The target is a putative glutathione S-transferase from Photobacterium.

Target sequence: MSVPILYTLRQCPYAIRARLCLILAELEFEQRDIDLRRKPAEMLDITQKGSVPLLVLENGDYIDESLEIMIWALNKNDPHNLLLSHAPHFFPEMLSLIARNDHKYISALDHYKADARYHNPEVPIYRKLCESFLTDLENRLSNHQYLMTDTLSLADYAILPFIRQFSHIERQWFRQTDYPNIKQWLSSLYQDPIFSKAMKKYPLWDNGRSTVTNKYNDLTMTN

Starting binder: SKREEFEASLAKSKVVLAQAIAEIKEARRTGADKDPDLAPGLSLWRRFYKLVVQFYQMLLAEL

Co-folded model of the target and the binder:
């Protein structure tokens, strides 16, 4: 019996998002860690986009949008109730918050990252644009433990990788900011065994020389 | 009832999705789908409501 195949990059926040939800949905999948400089030929045969994450389903269909991969996984199985199905009005609200992350915040984040990498004196401009979103998240987290409620949801795992990326651009500056609730939120998510499993490092995929199958029952049940 | 609530939400979402699809079709006919000020919003609303429709369909199937 075959399983879905995920082409991924360990540190790519979109790819982290997909790995997190496949693991949280308790789905078995083959994980193929790639090098963007040497993309597998079969990956390019599937999609001209050529980006990660790419999920190839058992029937040959594929999903190449990270949020769609997350929701596909949770529609298959949602044992942690990340879709908040008991309060369905949250689903459009989660999508709205994630859309703010994906469209406005990520654009500012990419500029901020580039400016910091090249030591551009304009670093504070795009950093400040990112902080508009962070301020909203900080306010949410002052009212409940997680972004939507006192329980984890799709919104937390969709947004986490991009806030992590922000926190890494200027680490000392970030430590000095007044975002105590975001910092606690990051810390609690980093301590979850699910995060460690999603960030586990594997050898680059080498045309089937070795196969990595990611299974739920390795980590989350031990704690 | 939960069934009636979910059915109403699904029906509303399907109407909005159909409107979003029709707007994309018209945008392709007129070339507006290549306008950088309009194109991102067209894609966003279609994807948003497609996901909302799928969600309510899943909730109904679980009842």
């Amino acid at each position: 019996m075959s399983v879905p195949i995920l082409y991924t990059l360990r540190q790519c926040p979109y790819a982290i998002r997909a790995r997190l939800c496949l693991i949280l949905a308790e789905l078995e999948f083959e994980q193929r860690d790639i090098d963007l400089r040497r993309k597998p030929a079969e990956m390019l045969d599937i999609t001209q986009k050529g980006s990660v994450p790419l999920l190839v389903l058992e029937n040959g269909d594929y999903i190449d949008e990270s949020l769609e991969i997350m929701i596909w996984a949770l529609n298959k199985n949602d044992p942690h109730n990340l879709l908040l199905s008991h309060a369905p009005h949250f689903f459009p609200e989660m999508l709205s918050l994630i859309a703010r992350n994906d469209h406005k915040y990520i654009s500012a984040l990419d500029h901020y990252k580039a400016d910091a990498r090249y030591h551009n004196p304009e670093v504070p401009i795009y950093r400040k644009l990112c902080e508009s979103f962070l301020t909203d998240l900080e306010n949410r987290l002052s009212n409940h433990q997680y972004l939507m409620t006192d329980t984890l949801s799709l919104a937390d795992y969709a947004i986490l990788p991009f806030i992590r990326q922000f926190s890494h651009i200027e680490r000392q500056w970030f430590r000095q900011t007044d975002y105590p609730n975001i910092k606690q939120w990051l810390s609690s998510l980093y301590q979850d065994p699910i995060f460690s499993k999603a960030m586990k490092k594997y050898p680059l995929w080498d045309n089937g020389r070795s196969t990595v199958t990611n299974k739920y029952n390795d980590l989350t049940m031990t704690n | 009832s939960k069934r009636e609530e979910f059915e109403a939400s699904l029906a509303k979402s399907k109407v909005v999705l159909a409107q979003a699809i029709a707007e994309i079709k018209e945008a392709r006919r007129t070339g507006a789908d290549k306008d950088p000020d309009l194109a991102p919003g067209l894609s966003l609303w279609r994807r948003f409501y497609k996901l909302v429709v799928q969600f309510y369909q899943m909730l109904l199937a679980e009842l």

All structures and binding outcomes here are computed predictions, with no experiment behind them.

## Design 1: P40K+L44I

Both changes fell in the binder's second helix, where Pro40 had no steady partner and Leu44 rested on target Ala99 and His103. Predicted affinity rose sharply over the start, making this the incumbent. Lys40 hydrogen-bonded to the backbone of target Asp102, while Ile44 kept leucine's partners and added Asp102. Removing a helical proline and fitting a differently branched side chain may both have helped.

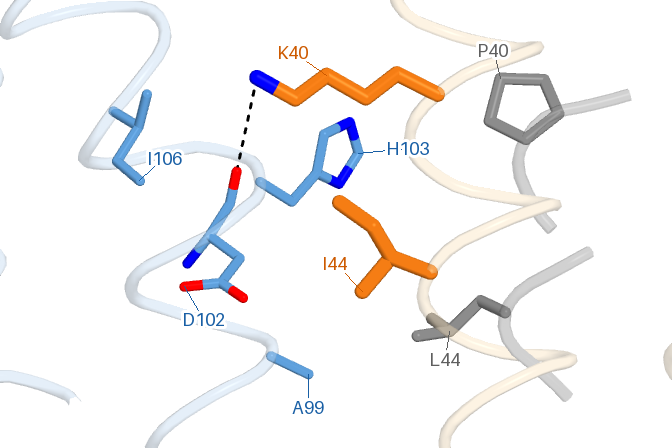
P40K+L44I with target Ala99, Asp102, His103 and Ile106, old side chains in gray, new in orange and target residues in blue. Throughout, dashed lines are the polar contacts of just the one model drawn; a bond that most other predictions lack is treated as absent in the text.

## Design 2: G41N+F55V

Binder Gly41 grazed target His103, and Phe55, farther along helix 2, lay against target Pro88 and Phe91. The complex was predicted to form far less readily. Asn41 found no steady partner, Val55 kept only Phe91, and the binder shifted. Valine was probably too small to replace the ring, though this pair alone cannot assign blame.

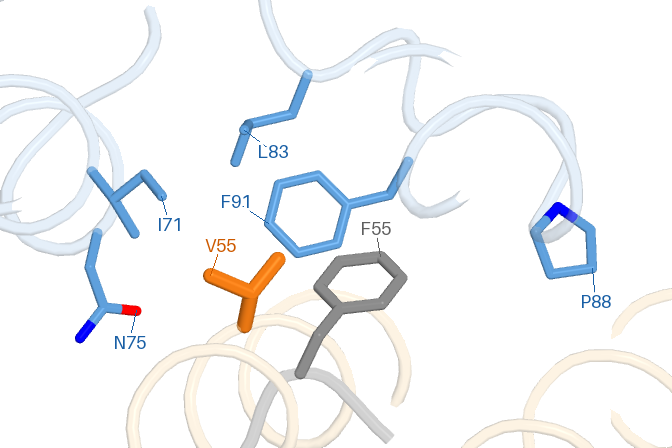
F55V with target Ile71, Asn75, Leu83, Pro88 and Phe91.

## Design 3: I44W+V52F

The incumbent's Ile44 touched target Ala99, Asp102 and His103, and its Val52 touched target Pro92. I read this as a large loss for predicted binding. Trp44 hydrogen-bonded to His103 but lost Asp102, while Phe52 spread over target Phe91, Pro92 and Leu95. Binder Asp37 lost its backbone hydrogen bond to His103, suggesting that the added bulk disturbed the fit.

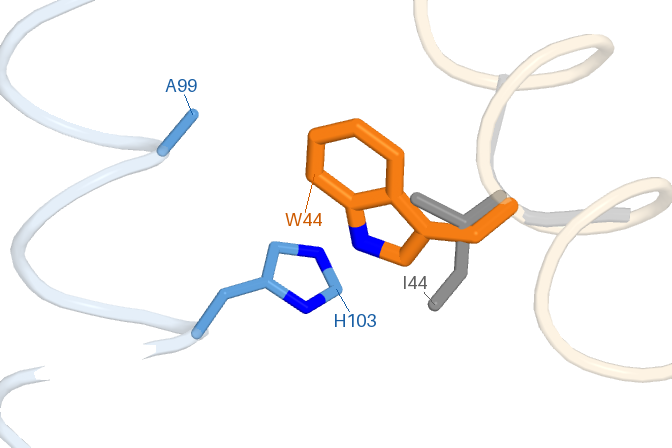
I44W with target Ala99 and His103, the old binder laid onto the new pose.

## Design 4: F55L

Leucine replaced the binder ring that covered target Pro88 and Phe91. Bottom line: much poorer predicted binding. The binder could not be placed with confidence, so there were no new contacts to interpret. Hydrophobicity alone seemed insufficient here, perhaps because the patch needs a broad, flat ring.

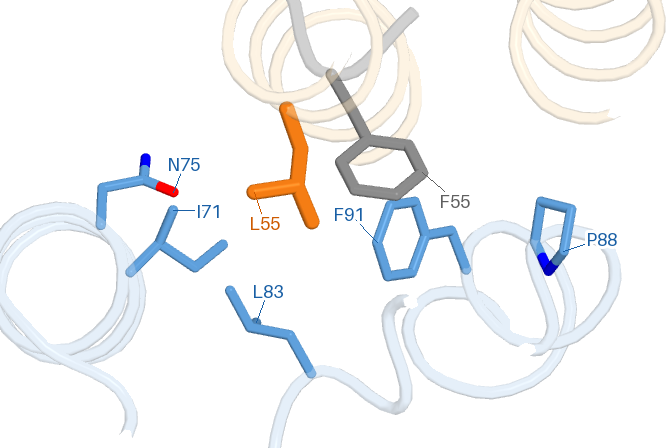
F55L with target Ile71, Asn75, Leu83, Pro88 and Phe91.

## Design 5: R47D

Arg47, midway along binder helix 2, formed salt bridges with target Glu65 and Glu68. Computed affinity fell far below the incumbent's. Asp47 made no lasting contact. The shorter, negative side chain gave up both bridges and was probably repelled by the glutamates.

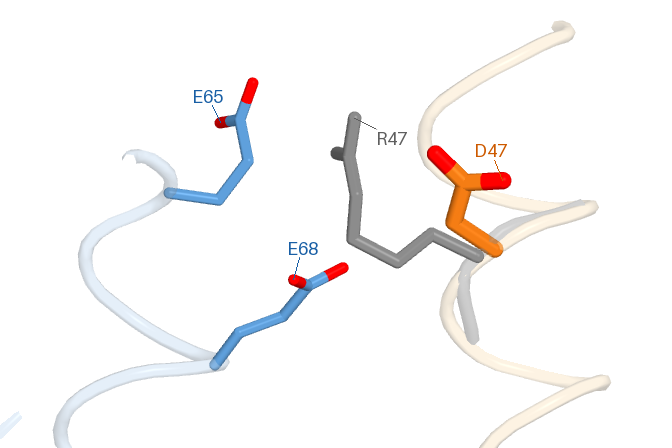
R47D with target Glu65 and Glu68.

## Design 6: F55V

This time binder Phe55, the partner of target Pro88 and Phe91, became valine with Gly41 left alone. The modelled complex formed far less readily. Val55 again held only Phe91 and the binder shifted, its Ile44 leaving target Ala99 and Asp102. F55V alone could thus account for design 2, and the ring likely helps seat the whole helix.

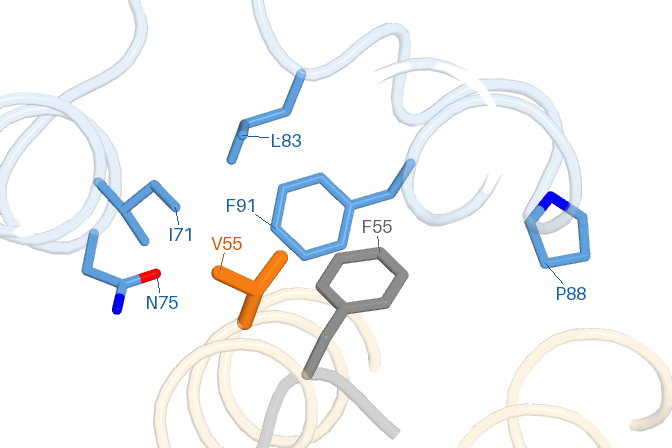
F55V with target Ile71, Asn75, Leu83, Pro88 and Phe91.

## Design 7: L51K

Binder Leu51 nestled against target Leu67, Ile71 and Leu95. The way I see it, L51K was a loss for predicted binding. Lys51 kept Ile71 and formed a salt bridge with target Glu68, but left both leucines, and binder Arg47 lost its bridge to target Glu65. The new charge pair apparently did not repay those costs.

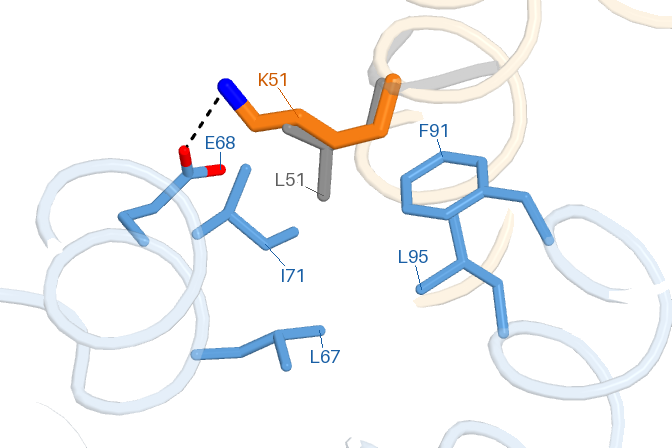
L51K with target Leu67, Glu68, Ile71, Phe91 and Leu95.

## Design 8: D37H

Early in binder helix 2, Asp37 hydrogen-bonded to target His103 and formed a salt bridge with target Lys104. The upshot was poorer predicted binding. His37 retained only the backbone hydrogen bond to His103. A mostly neutral histidine presumably could not stand in for a carboxylate beside lysine.

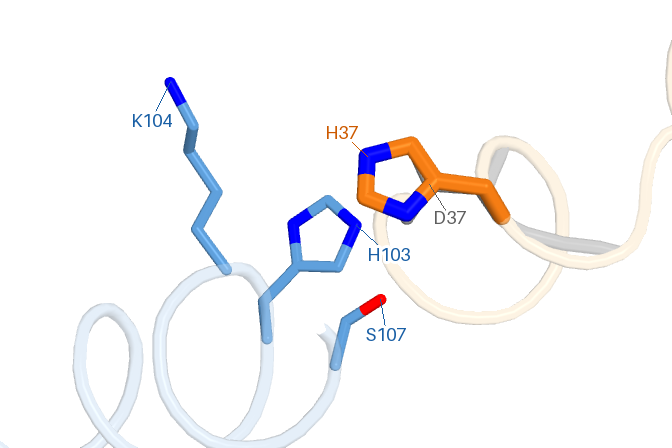
D37H with target His103, Lys104 and Ser107.

## Design 9: F48D

Binder Phe48 lay across Pro92, Leu95 and Ser96 of the target. Predicted affinity increased greatly, and this became the incumbent. Asp48 touched only Leu95, which hardly explains the gain. Its neighbour Arg47 traded target Glu65 for a salt bridge with target Asp102 and reached target Leu67, though it also neared the like charge of target Arg17. Removing the ring may have let the helix settle better.

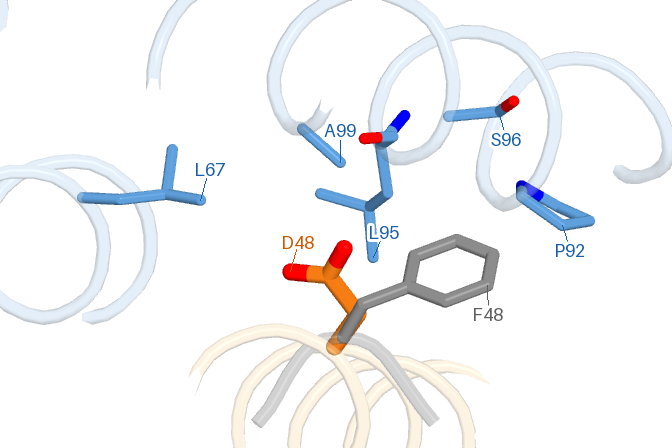
F48D with target Leu67, Pro92, Leu95, Ser96 and Ala99.

## Design 10: F6L+V52M

Phe6, in binder helix 1, touched target Pro88, and binder Val52 now touched target Phe91. The complex was predicted to form more readily, so both changes were carried forward. Leu6 kept Pro88, while Met52 spanned target Phe91 and Pro92. Methionine's flexible reach is a plausible reason, but neither change was tried alone.

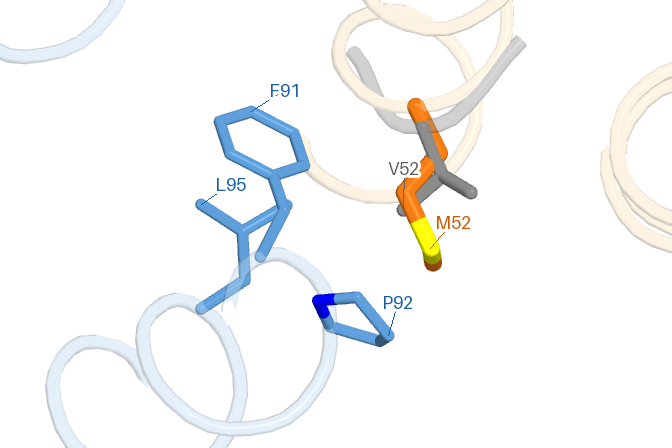
V52M with target Phe91, Pro92 and Leu95.

## Design 11: Q54L

Binder Gln54 only brushed target Ile71 and Asn75. To me, Q54L was a non-event for predicted binding, and the incumbent stayed. Leu54 just skimmed Asn75, probably too peripheral for the added hydrophobic surface to count.

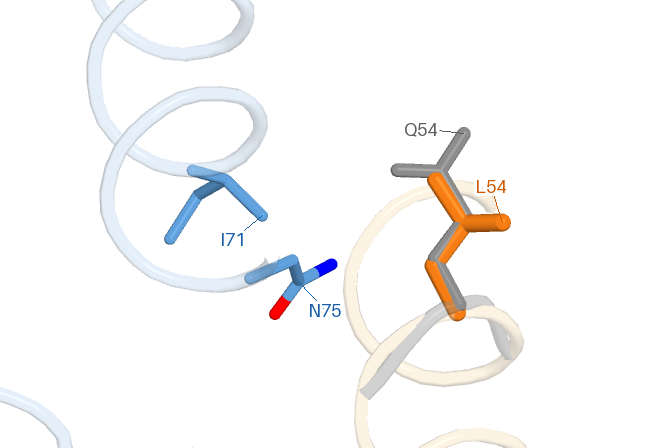
Q54L with target Ile71 and Asn75.

## Design 12: G41S

Binder Gly41 made glancing contact with target His103. Bottom line on G41S: predicted binding was essentially unaffected, and glycine remained. Ser41 met His103 just as lightly, suggesting room for a small side chain but little for it to do.

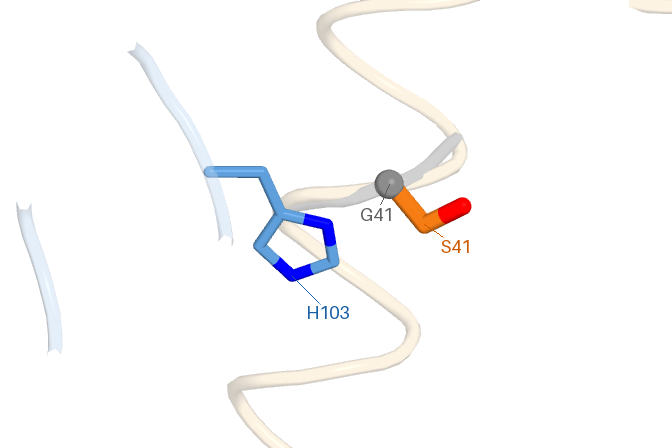
G41S with target His103.

## Design 13: M52L

The incumbent's Met52 covered target Phe91 and Pro92. Computed affinity roughly matched the incumbent's, so methionine stayed. Leu52 kept both partners and added target Leu95, while binder Leu6 slipped off target Pro88. Either medium-sized hydrophobic residue seemed to serve.

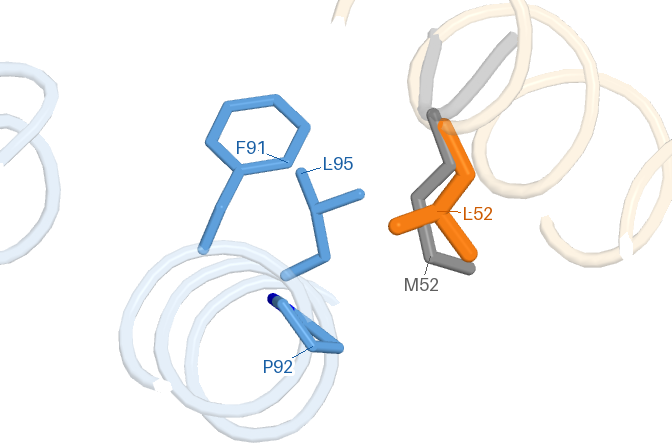
M52L with target Phe91, Pro92 and Leu95.

## Design 14: I44K+L59Q

Binder Ile44 sat on target Ala99, Asp102 and His103, and Leu59, near the end of helix 2, on target Pro88. The modelled complex formed far less readily. Lys44 lost Ala99, Gln59 moved to target Ser85, and binder Asp37 lost its bonds to target His103 and Lys104. Polar side chains probably suited one or both packing sites poorly.

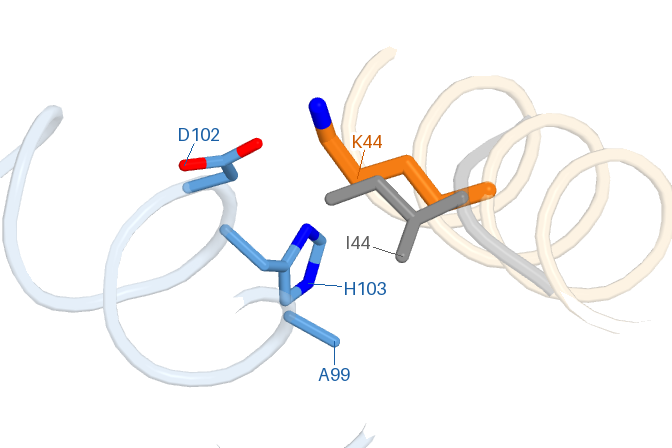
I44K with target Ala99, Asp102 and His103.

## Design 15: I44L+D48W

Binder Ile44 contacted target Ala99, Asp102 and His103, while binder Asp48 touched target Leu95. As I see it, the pair was a large loss for predicted binding. Leu44 held only His103, Trp48 covered target Pro92, Leu95 and Ser96 as phenylalanine had, and binder Asp37 again lost its polar bonds. A big ring at 48 may prop the helix out of position, although the leucine could share the blame.

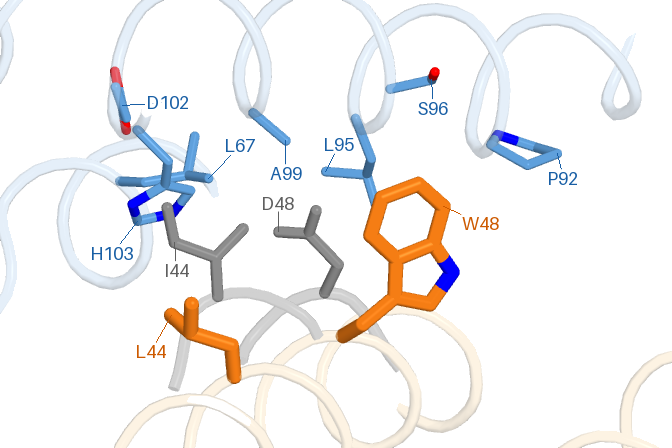
I44L+D48W with target Leu67, Pro92, Leu95, Ser96, Ala99, Asp102 and His103.

## What the predictions favor

Design 10 was the best overall, carrying F6L+P40K+L44I+F48D+V52M. Its predicted binding was far better than the start's, with a confidently modelled interface.

Final binder: SKREELEASLAKSKVVLAQAIAEIKEARRTGADKDPDLAKGLSIWRRDYKLMVQFYQMLLAEL

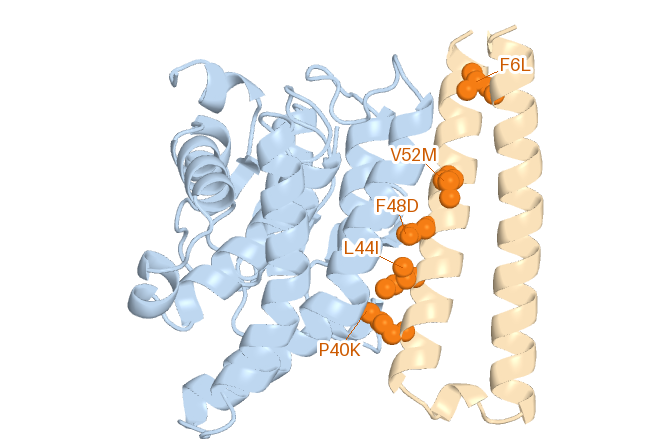
The whole final complex, with the target pale blue, the binder pale orange and side chains that differ from the start as orange spheres.

The predictions favor an interface carried by binder helix 2. Its hydrophobic face wants phenylalanine at 55 against target Pro88 and Phe91, leucine at 51 against target Leu67, Ile71 and Leu95, and methionine or leucine at 52. Isoleucine looked best at 44, though that position was only changed alongside others.

Around that face, the predictions favor aspartate at 37 for target His103 and Lys104, arginine at 47 for target Glu65 and Asp102, and the small aspartate over a large aromatic at 48. Serine at 41 and leucine at 54 were tolerated without benefit. The changes to avoid are a smaller aliphatic residue at 55, a negative charge at 47, lysine at 51 and loss of the carboxylate at 37. Extra contacts alone were no guide to better predicted binding.